Scientist: Let's start with the target, a DUF971 domain-containing protein from the Bacteroidota/Chlorobiota group: MRPTSIKKTDADTLTVTWDDGAVTPLAIRLLRDECPCAECKGEQILLHQVLPVVQPKRPGHYDIQSLAPVGSYALQIAWGDGHATGLYSWEYLRALASTERSTPAGTP
The binder is a nanobody, and this is its starting sequence, the first reference: QVQLVESGGGLVRTGGSLRLSCAASGSSVNIELAKWYRQAPGLQREWIATIYKSGSTRYASSVEGRFTGSRENEETVYLYLNNLEPEDTAVYYCEVFLKSDMRSYWGQGTQVTVSS

Predicted structure:
């Protein structure tokens, strides 16, 4: 399953259209907060017990600077604060958005 | 090899509570996100909750305010079912997306039965 379109459809939403006709709206803040990169996860795991203060967010933290496909399996998002190491697999993007509307009842 | 085990179902009276758990086991498991679903006999499977890596949660409107999802650690998530009604009777399923291979896994389901 592959995207046929990836667009920012408003200030807060990135929308993916898939080759099976599904449409997946994704909150941009969700994409940032759930960035799958090793740096974000590694820092969070290493620091979750000893992190002293909420880390300040830089300007552009939630702004998408660019989007690029990586191979045939993932999207790279470059953020306005300079972060660009997260690779969002197509499966992960669909999983992030699964809700009543985007996960059909009766499908395992 | 990864195994996903759901537990905590059972028979409970109307107004009662249960805690369901979904545990992944194996080498180096790390749940990126988990979703809870339920399926009553003769009905379609219904999404009811998502628990994200950050610990943030979202719920279907039919259960919001009564059900609470939480993350125990990297391997285990819970779904707390409160103020249960007979309409909540279903098999409850967990789907997890694992970091190790970036794939989803499903449990076998756990039966919840709410008697009037």
């Amino acid at each position: 399953m592959r995207p046929t379109s990836i667009k920012k459809t408003d200030a807060d939403t990135l929308t993916v259209t898939w080759d099976d006709g599904a449409v997946t709206p994704l909150a941009i803040r969700l994409l940032r907060d759930e960035c799958p990169c090793a740096e974000c996860k590694g820092e969070q795991i290493l620091l979750h017990q000893v992190l002293p203060v909420v880390q300040p967010k830089r300007p552009g933290h939630y702004d998408i600077q660019s989007l690029a496909p990586v191979g045939s399996y993932a999207l790279q998002i470059a953020w306005g604060d300079g972060h660009a190491t997260g690779l969002y697999s197509w499966e992960y993007l669909r999983a992030l958005a699964s809700t009543e509307r985007s996960t059909p009842a009766g499908t395992p | 090899q990864v195994q996903l085990v759901e537990s905590g179902g059972g028979l409970v009276r109307t107004g009662g509570s249960l805690r369901l758990s979904c545990a992944a086991s194996g080498s180096s498991v790390n749940i990126e996100l988990a979703k809870w679903y339920r399926q009553a006999p003769g009905l379609q499977r219904e999404w009811i909750a998502t628990i994200y890596k950050s610990g943030s949660t979202r719920y279907a409107s039919s259960v919001e305010g009564r059900f609470t999802g939480s993350r125990e650690n990297e391997e285990t998530v819970y779904l707390y079912l409160n103020n249960l009604e007979p309409e909540d009777t279903a098999v409850y399923y967990c789907e997890v997306f694992l970091k190790s291979d970036m794939r989803s896994y499903w449990g076998q389901g756990t039966q919840v039965t709410v008697s009037s």

Colleague: Its residues are numbered straight along the chain, not by an antibody scheme. Everything we discuss, complexes and outcomes alike, is computed, not measured; whether any of these designs really binds is unknown.

Scientist: Where does it sit?

Colleague: On two target helices, around Leu30 to Glu34 and Glu91 to Leu96, and the cysteine-rich loop from Cys35 to Lys41. Binder CDR1 lies near Tyr92 and Ala95, CDR2 near Glu34 and Leu96, and CDR3 near Glu91 and Tyr92.

Scientist: Trial 1 combines L33Y in CDR1 with S54I in CDR2. Leu33 packs against target Ala95; Ser54 hydrogen-bonds to target Glu34 through both backbone and side chain. Relative to the reference, would the pair be expected to raise or lower binding?

Colleague: Lower it, most likely. The reference stays. The variant has no reliably predicted placement, so its new contacts can't be read. One inference is that isoleucine, lacking a hydroxyl, gives up the side-chain bond to Glu34, but L33Y may share the blame.

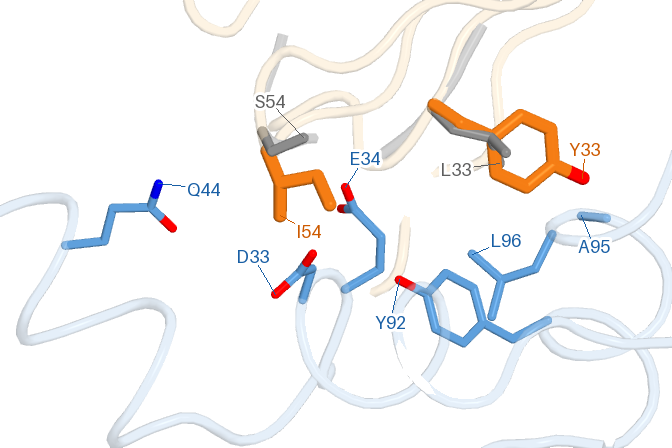
L33Y and S54I laid onto the earlier pose, near target Glu34, Tyr92 and Ala95, with old side chains gray, new ones orange and target residues blue. Throughout, dashed lines are the polar contacts of just the one model drawn; the text goes by what most predictions agree on, which may be fewer bonds.

Scientist: Trial 2 has three replacements: E32P, L33Y and S54M. In CDR1, Glu32 forms a salt bridge with target Lys41 and packs on Tyr92, while Leu33 meets Ala95. In CDR2, Ser54 holds Glu34. Is predicted binding preserved, improved or reduced?

Colleague: Reduced, and the reference is kept. Again the model is too uncertain to show what replaces those contacts. Proline carries no charge, so losing the attraction to Lys41 is a plausible cost, though three changes can't be untangled.

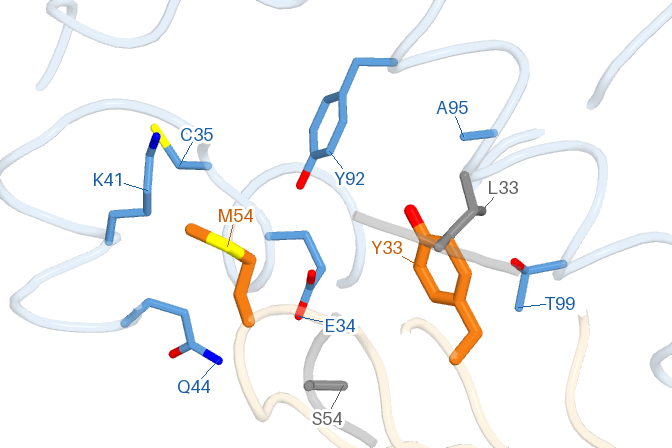
S54M and L33Y beside target Glu34, Lys41, Tyr92 and Ala95.

Scientist: Trial 3 is K53A in CDR2 with K99L in CDR3. Lys53 bonds to Glu34 through its backbone and to the backbone of Cys35 through its side chain, and it also lies against Lys41. Lys99 has no steady target contact. Weaker or stronger, by prediction?

Colleague: Weaker, so the reference is unchanged. No trustworthy new pose emerges. Alanine is too short and nonpolar to replace lysine's side-chain hydrogen bond, which may matter here; K99L remains a possible contributor.

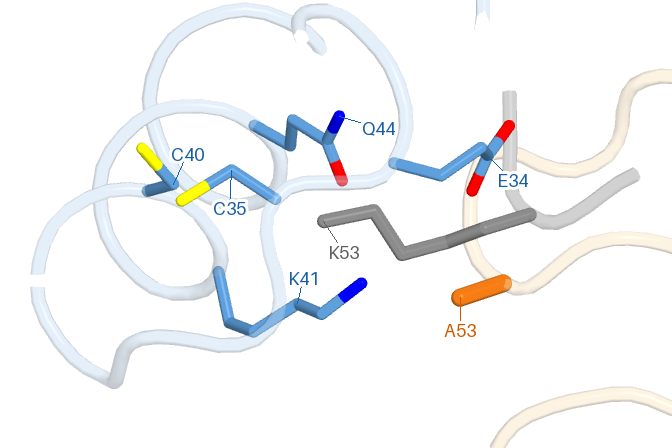
K53A beside target Glu34, Cys35 and Lys41.

Scientist: Trial 4 pairs K35L in CDR1 with F97H in CDR3. Lys35 packs on Ala95 and Ser98, and Phe97 covers Glu91, Tyr92 and Ala95. Claim: this variant and the reference are predicted to bind about equally. True or false?

Colleague: False; the variant is predicted to bind worse. It isn't carried forward. Its interface can't be placed with confidence. Histidine is more polar than phenylalanine, perhaps a poorer match for Tyr92 and Ala95, but K35L came with it.

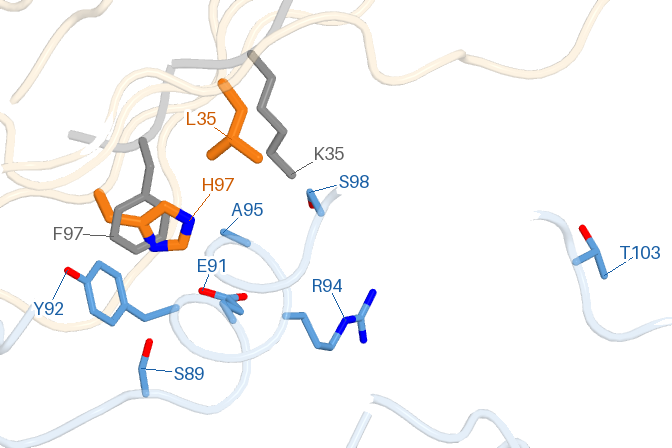
F97H and K35L near target Glu91, Tyr92, Ala95 and Ser98.

Scientist: Trial 5 puts N30D in CDR1 and K53R in CDR2. Asn30 has no steady contact; Lys53 has the Glu34, Cys35 and Lys41 contacts described before. Would you expect the pair to push affinity up or down?

Colleague: Up, by prediction, and this variant becomes the reference. The pose shifts: Arg53 now packs on Lys41 and Ile45, without the earlier hydrogen bonds, and Asp30 still touches nothing steadily. Elsewhere, Leu33 gains Leu96 and Arg58 gains Ser98. These contacts don't clearly explain the improvement.

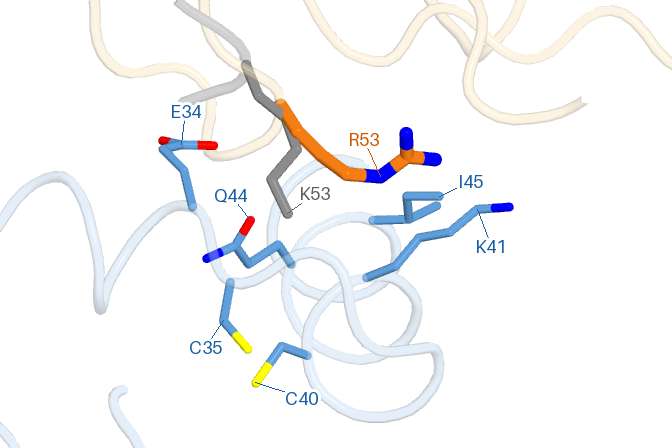
K53R beside target Glu34, Cys35, Lys41 and Ile45.

Scientist: Trial 6 brings E32D and L33T in CDR1, plus K99R in CDR3. In the new reference, Glu32 hydrogen-bonds to and packs on Tyr92, Leu33 packs on Ala95 and Leu96, and Lys99 packs on Lys41. Would binding be expected to rise or fall?

Colleague: Rise, most likely, so the three replacements are carried forward. Asp32 keeps both Tyr92 contacts, Thr33 keeps only Ala95, and Arg99 hydrogen-bonds to the backbone of Pro36. That added polar contact may help, though the pose also shifts and Arg53 loses Ile45.

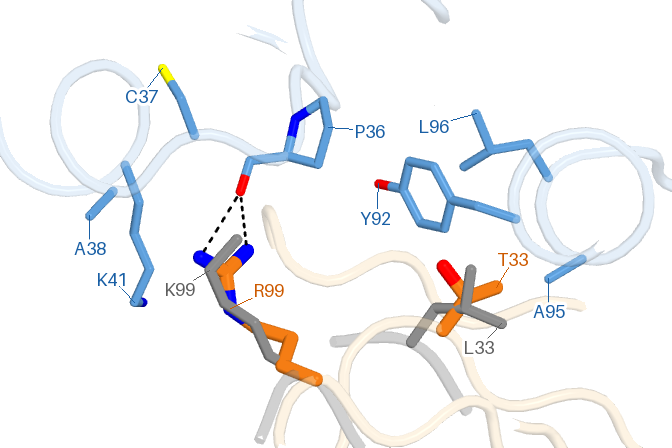
L33T and K99R near target Pro36, Lys41, Ala95 and Leu96.

Scientist: Trial 7 is Y52I in CDR2 and R99H in CDR3. Tyr52 packs on Leu30, Glu34 and Leu96, and hydrogen-bonds to Ser98 and the backbone of Leu96. Arg99 reaches the backbone of Pro36. Does predicted binding hold, improve or drop?

Colleague: It drops by a wide margin, and the reference stands. The predicted placement is unreliable. Isoleucine has neither an aromatic ring nor a hydroxyl, so it probably can't do both of tyrosine's jobs; R99H may add to the loss.

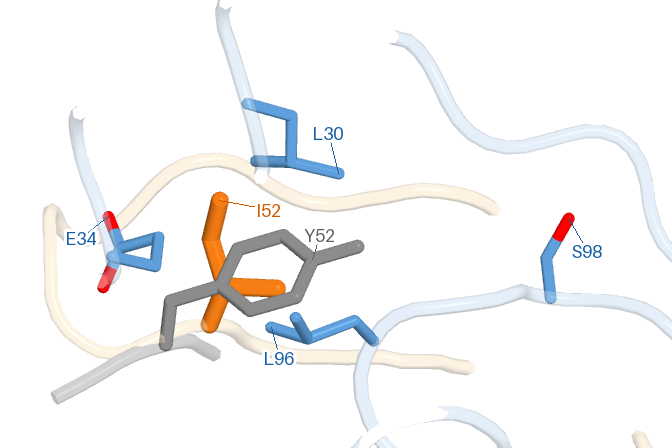
Y52I beside target Leu30, Glu34, Leu96 and Ser98.

Scientist: Trial 8 joins K35L with F97L. Lys35 now hydrogen-bonds to the backbone of Arg94, Ala95 and Ala97 and packs on Ala95. Phe97 packs on Glu91, Tyr92 and Ala95. Predicted weaker or stronger?

Colleague: Much weaker; the reference remains. There is no dependable view of the new contacts. Leucine cannot make lysine's side-chain hydrogen bonds, a likely cost at position 35, but losing the ring at 97 could matter too.

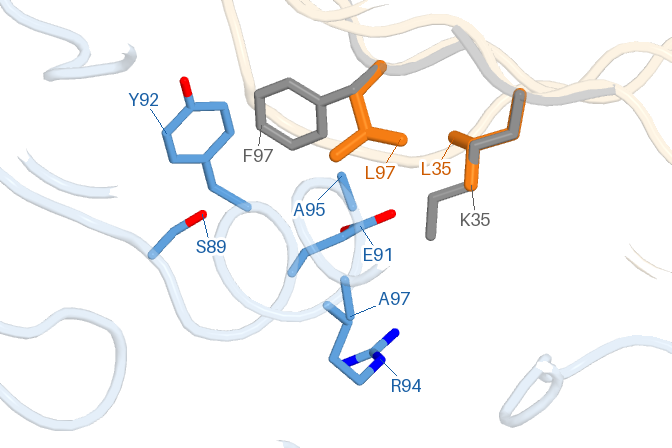
F97L and K35L laid onto the earlier pose near target Glu91, Tyr92, Arg94 and Ala95.

Scientist: Trial 9 has two CDR2 replacements, S54F and S56R. Ser54 makes its paired bonds to Glu34; Ser56 has no steady contact. Claim: predicted binding is about equal to the reference. True or false?

Colleague: False; it is predicted to be worse, so neither replacement is kept. The binder settles in a different pose. Phe54 packs on Thr13, Pro25, Leu26 and Ala27, while Arg56 packs on Leu30 and hydrogen-bonds to Ser102 and the backbone of Ala95. Phenylalanine's bulk and lack of polarity may disfavor the original Glu34 contact.

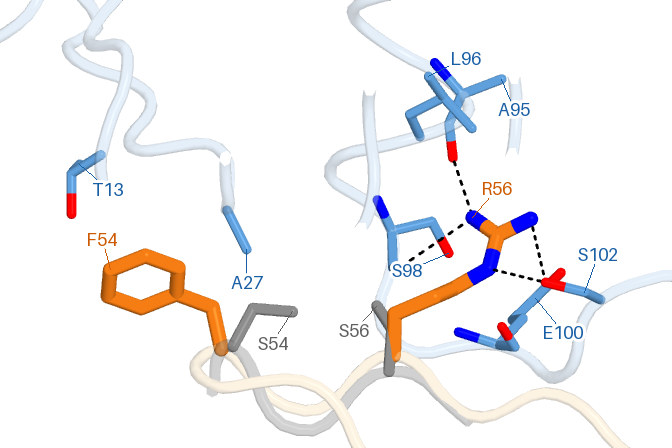
S54F and S56R near target Thr13, Ala27, Ala95 and Ser102, with the old binder laid onto the new pose.

Scientist: Trial 10 is D32V in CDR1 with Y52T in CDR2. Asp32 hydrogen-bonds to and packs on Tyr92; Tyr52 has its contacts with Leu30, Glu34, Leu96 and Ser98. Is affinity expected to go up or down?

Colleague: Down, and far down, by prediction. The reference doesn't change. The new interface is unresolved. Threonine keeps a hydroxyl but is much smaller than tyrosine and has no ring, which may leave that surface poorly covered; D32V can't be excluded as a cause.

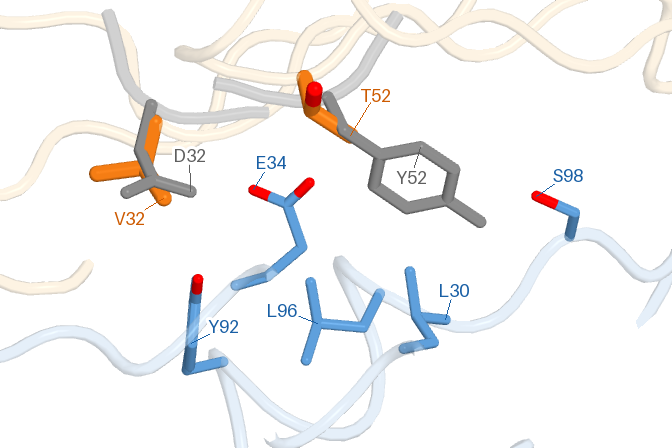
Y52T and D32V laid onto the earlier pose near target Leu30, Glu34, Tyr92 and Leu96.

Scientist: Trial 11 combines T33S, Y52K and S104V. Thr33 packs on Ala95, Tyr52 has the contacts just described, and Ser104 in CDR3 bonds to Glu91 through backbone and side chain. Would this raise or lower binding?

Colleague: Lower it substantially, most likely; the reference holds. The prediction gives no firm new contacts. Lysine offers charge but no aromatic ring for Leu30 and Leu96, one plausible weakness among three simultaneous changes.

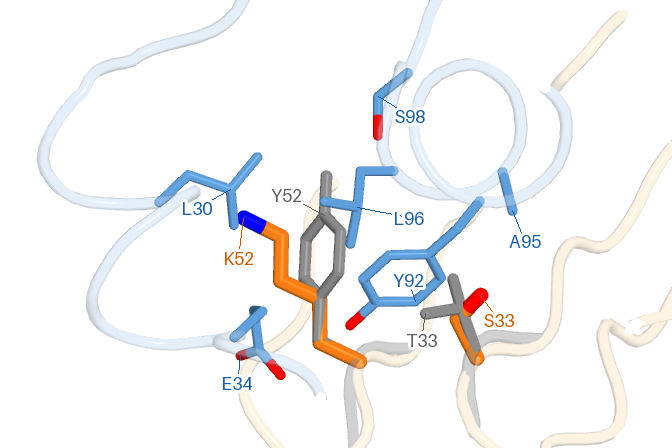
Y52K and T33S laid onto the earlier pose near target Leu30, Glu34, Ala95 and Leu96.

Scientist: Trial 12 brings D32L, S56R and F97Y. Asp32 bonds to and packs on Tyr92, Ser56 lacks a steady contact, and Phe97 packs on Glu91, Tyr92 and Ala95. Is predicted binding preserved, improved or reduced?

Colleague: Improved, and all three enter the reference. Leu32 packs on Pro36 and Tyr92. Tyr97 gains a hydrogen bond to Ser89 but loses Ala95, and Arg56 makes only slight contact with Glu34. In the shifted pose, Arg53 hydrogen-bonds to the backbone of Cys35 and Cys37, Glu74 meets Lys41, and Thr50 loses Ser98. Leucine's nonpolar surface may suit Pro36, but the gain belongs to the set.

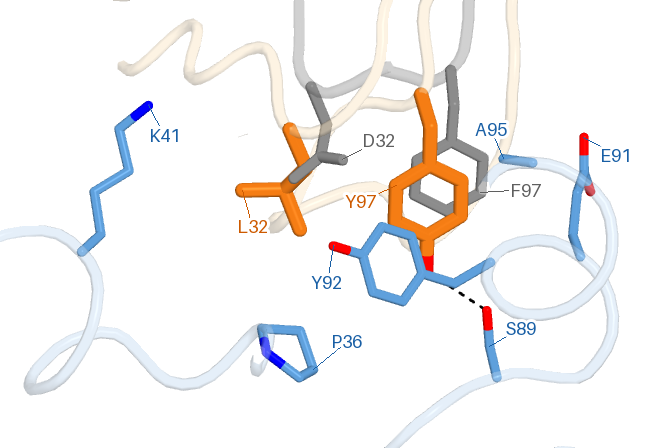
F97Y and D32L near target Pro36, Ser89, Tyr92 and Ala95.

Scientist: Trial 13 is L32F, R53K and R99Y. Leu32 packs on Pro36 and Tyr92. Arg53 bonds to Glu34 through its backbone and to the Cys35 and Cys37 backbone through its side chain, and packs on Pro36 and Lys41. Arg99 packs on Ala38. Weaker or stronger, as predicted?

Colleague: Weaker, so the reference stays put. The pose is different. Phe32 covers Tyr92, Ala95 and Leu96; Lys53 only grazes Glu34 and Tyr92; Tyr99 packs on Glu91, Tyr92 and Ala95 and hydrogen-bonds to the backbone of Tyr92. The added aromatic contact may not repay the lost polar contacts of Arg53.

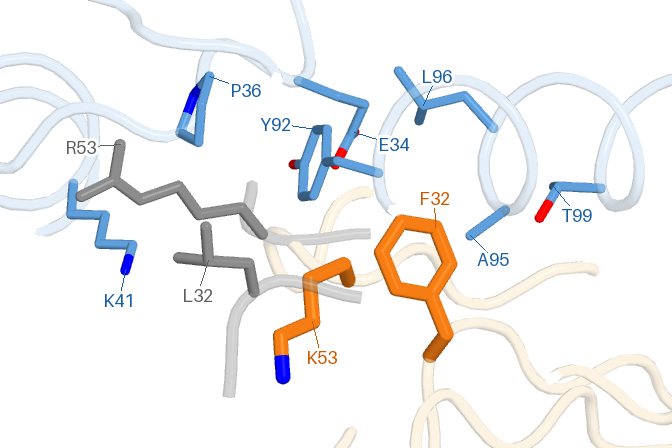
R53K and L32F near target Glu34, Lys41, Tyr92 and Leu96.

Scientist: Trial 14 pairs Y52N and S54F in CDR2 with R103I in CDR3. Tyr52 packs on Leu30, Glu34 and Leu96 and bonds to the Leu96 backbone. Ser54 holds Glu34, and Arg103 just reaches Glu91. Claim: binding is predicted to be about equal. True or false?

Colleague: False; the variant is predicted to bind far worse. It is dropped. No new arrangement can be read reliably. Asparagine is polar but has no ring and is smaller than tyrosine, a possible cause alongside the other two changes.

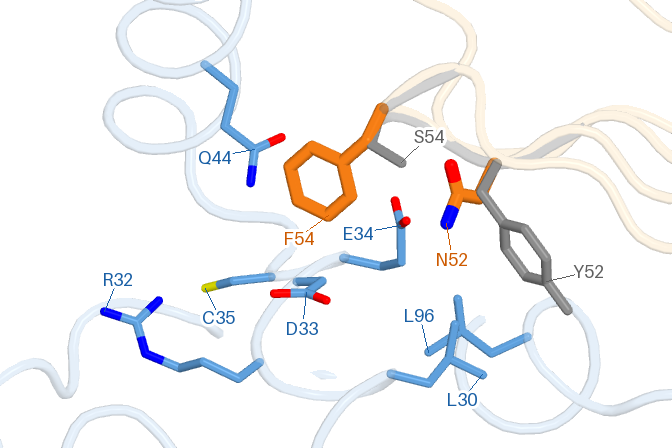
S54F and Y52N laid onto the earlier pose near target Leu30, Asp33, Glu34 and Leu96.

Scientist: Trial 15 puts L32V in CDR1 and Y97I in CDR3. Leu32 packs on Pro36 and Tyr92; Tyr97 hydrogen-bonds to Ser89 and packs on Glu91 and Tyr92. Does the pair push predicted affinity up or down?

Colleague: Down; the reference is retained. Val32 keeps Tyr92 but not Pro36. Ile97 packs on Glu91, Tyr92 and Ala95 without the Ser89 bond. Arg53 gains the Asp33 backbone but loses that of Cys37 and its packing on Lys41. Valine's smaller side chain may explain the lost Pro36 contact, though not necessarily the whole decline.

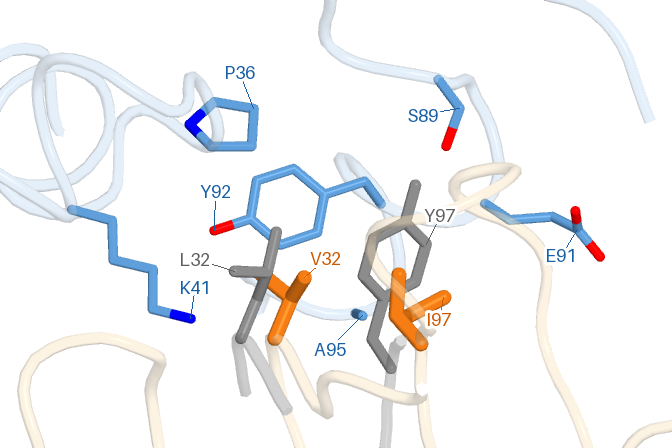
Y97I and L32V near target Pro36, Ser89, Tyr92 and Ala95.

Scientist: Trial 16 is R53E and S54G, neighbors in CDR2. Arg53 has its Glu34, cysteine-loop and Lys41 contacts; Ser54 has its two kinds of bond to Glu34. Would binding be expected to rise or fall?

Colleague: Fall sharply, most likely, leaving the reference as it was. Glu53 keeps the backbone bond to Glu34 and forms a salt bridge with Lys41, but its negative charge sits close to Glu34's. Gly54 hardly meets Glu34. Repulsion between the two acids is a reasonable inference, with S54G a second possible cause.

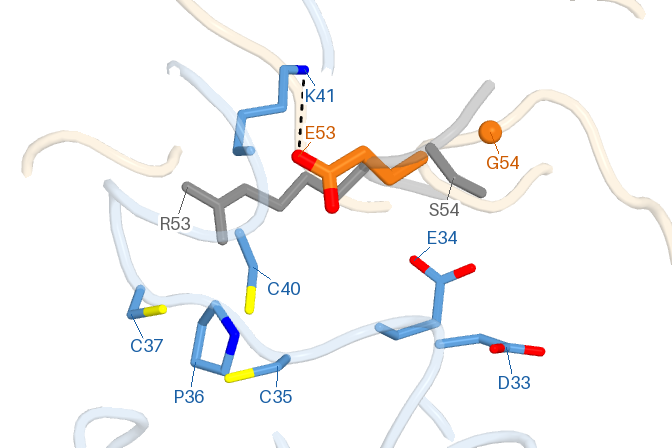
R53E and S54G near target Glu34, Cys35, Cys37 and Lys41.

Scientist: Trial 17 combines S54Y with S104H. Ser54 bonds to Glu34 and Ser104 to Glu91, each through backbone and side chain. Is predicted binding preserved, improved or reduced?

Colleague: Greatly reduced, so both serines remain in the reference. The variant's pose is too uncertain to interpret. Tyrosine has a hydroxyl but is far bulkier than serine, so size may be the problem at 54; S104H could also contribute.

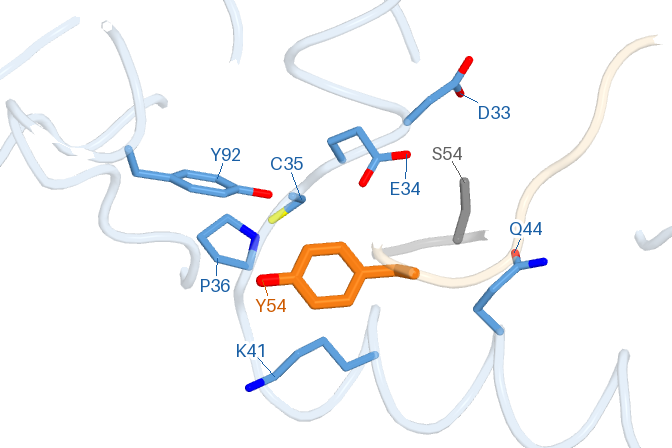
S54Y near target Glu34, Cys35, Lys41 and Tyr92.

Scientist: Trial 18 is Y59F in CDR2 and Y97F in CDR3. Tyr59 has only a marginal contact with Glu100; Tyr97 bonds to Ser89 and packs on Glu91 and Tyr92. Predicted weaker or stronger?

Colleague: Stronger, and this becomes the reference. Phe97 loses the Ser89 bond but packs on Ala95 as well as Glu91 and Tyr92; Phe59 has no steady contact. Arg56 gains Leu30 and Met102 gains Ser89, while Thr33 loses Ala95 and Ser104 its backbone bond to Glu91. Phenylalanine's less polar ring may suit Ala95, but Y59F isn't tested apart.

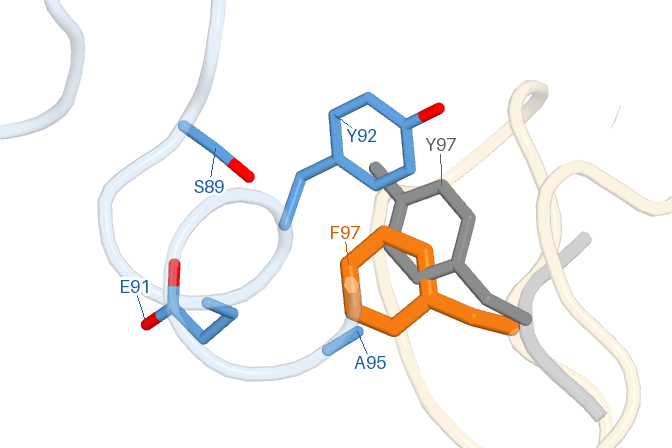
Y97F beside target Ser89, Glu91, Tyr92 and Ala95.

Scientist: Which design is best overall?

Colleague: This last reference, predicted to be far better than the start, with moderate confidence in its interface: QVQLVESGGGLVRTGGSLRLSCAASGSSVDILTAKWYRQAPGLQREWIATIYRSGRTRFASSVEGRFTGSRENEETVYLYLNNLEPEDTAVYYCEVFLRSDMRSYWGQGTQVTVSS

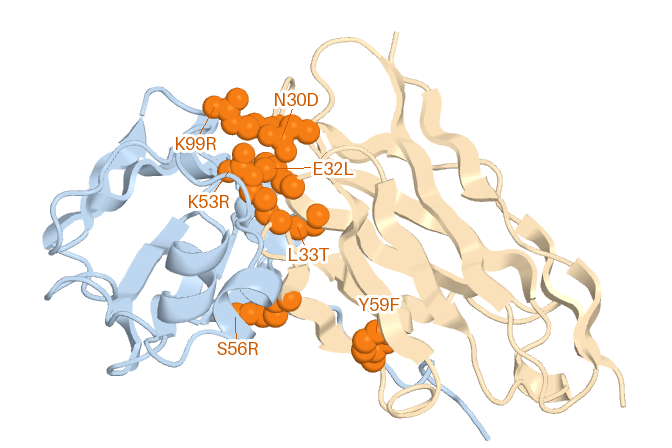
The whole final complex, with the target pale blue, the binder pale orange and side chains that differ from the start as orange spheres.

Scientist: So what does this target want from a binder?

Colleague: The predictions favor tyrosine at 52, where it covers Leu30, Glu34 and Leu96. Isoleucine, threonine, lysine and asparagine all came with large predicted losses, though never alone. At 54 they favor small, polar serine facing Glu34; bulky replacements and glycine all fared worse, again in combinations.

Position 53 favors arginine, which reaches the cysteine-loop backbone and Lys41. Avoid an acid there, near Glu34. At 97, keep an aromatic ring against Glu91 and Tyr92: phenylalanine and tyrosine both appear in improved designs, while histidine, leucine and isoleucine appear only in poorer ones. Leucine at 32 suits Pro36 and Tyr92; proline, valine and phenylalanine did not help in their combinations.

Lysine at 35, hydrogen-bonding to the Ala95 backbone, looks worth keeping, though both leucine trials also changed 97. Arginine at 99 reaches the Pro36 backbone; leucine, histidine and tyrosine accompanied losses. Arginine at 56 ends up in a salt bridge with Asp33, but it also appeared in a losing pair, so its value seems to depend on its surroundings. In short, the predictions favor a ring on each helix, positive charge near the acids, and a small polar residue at Glu34.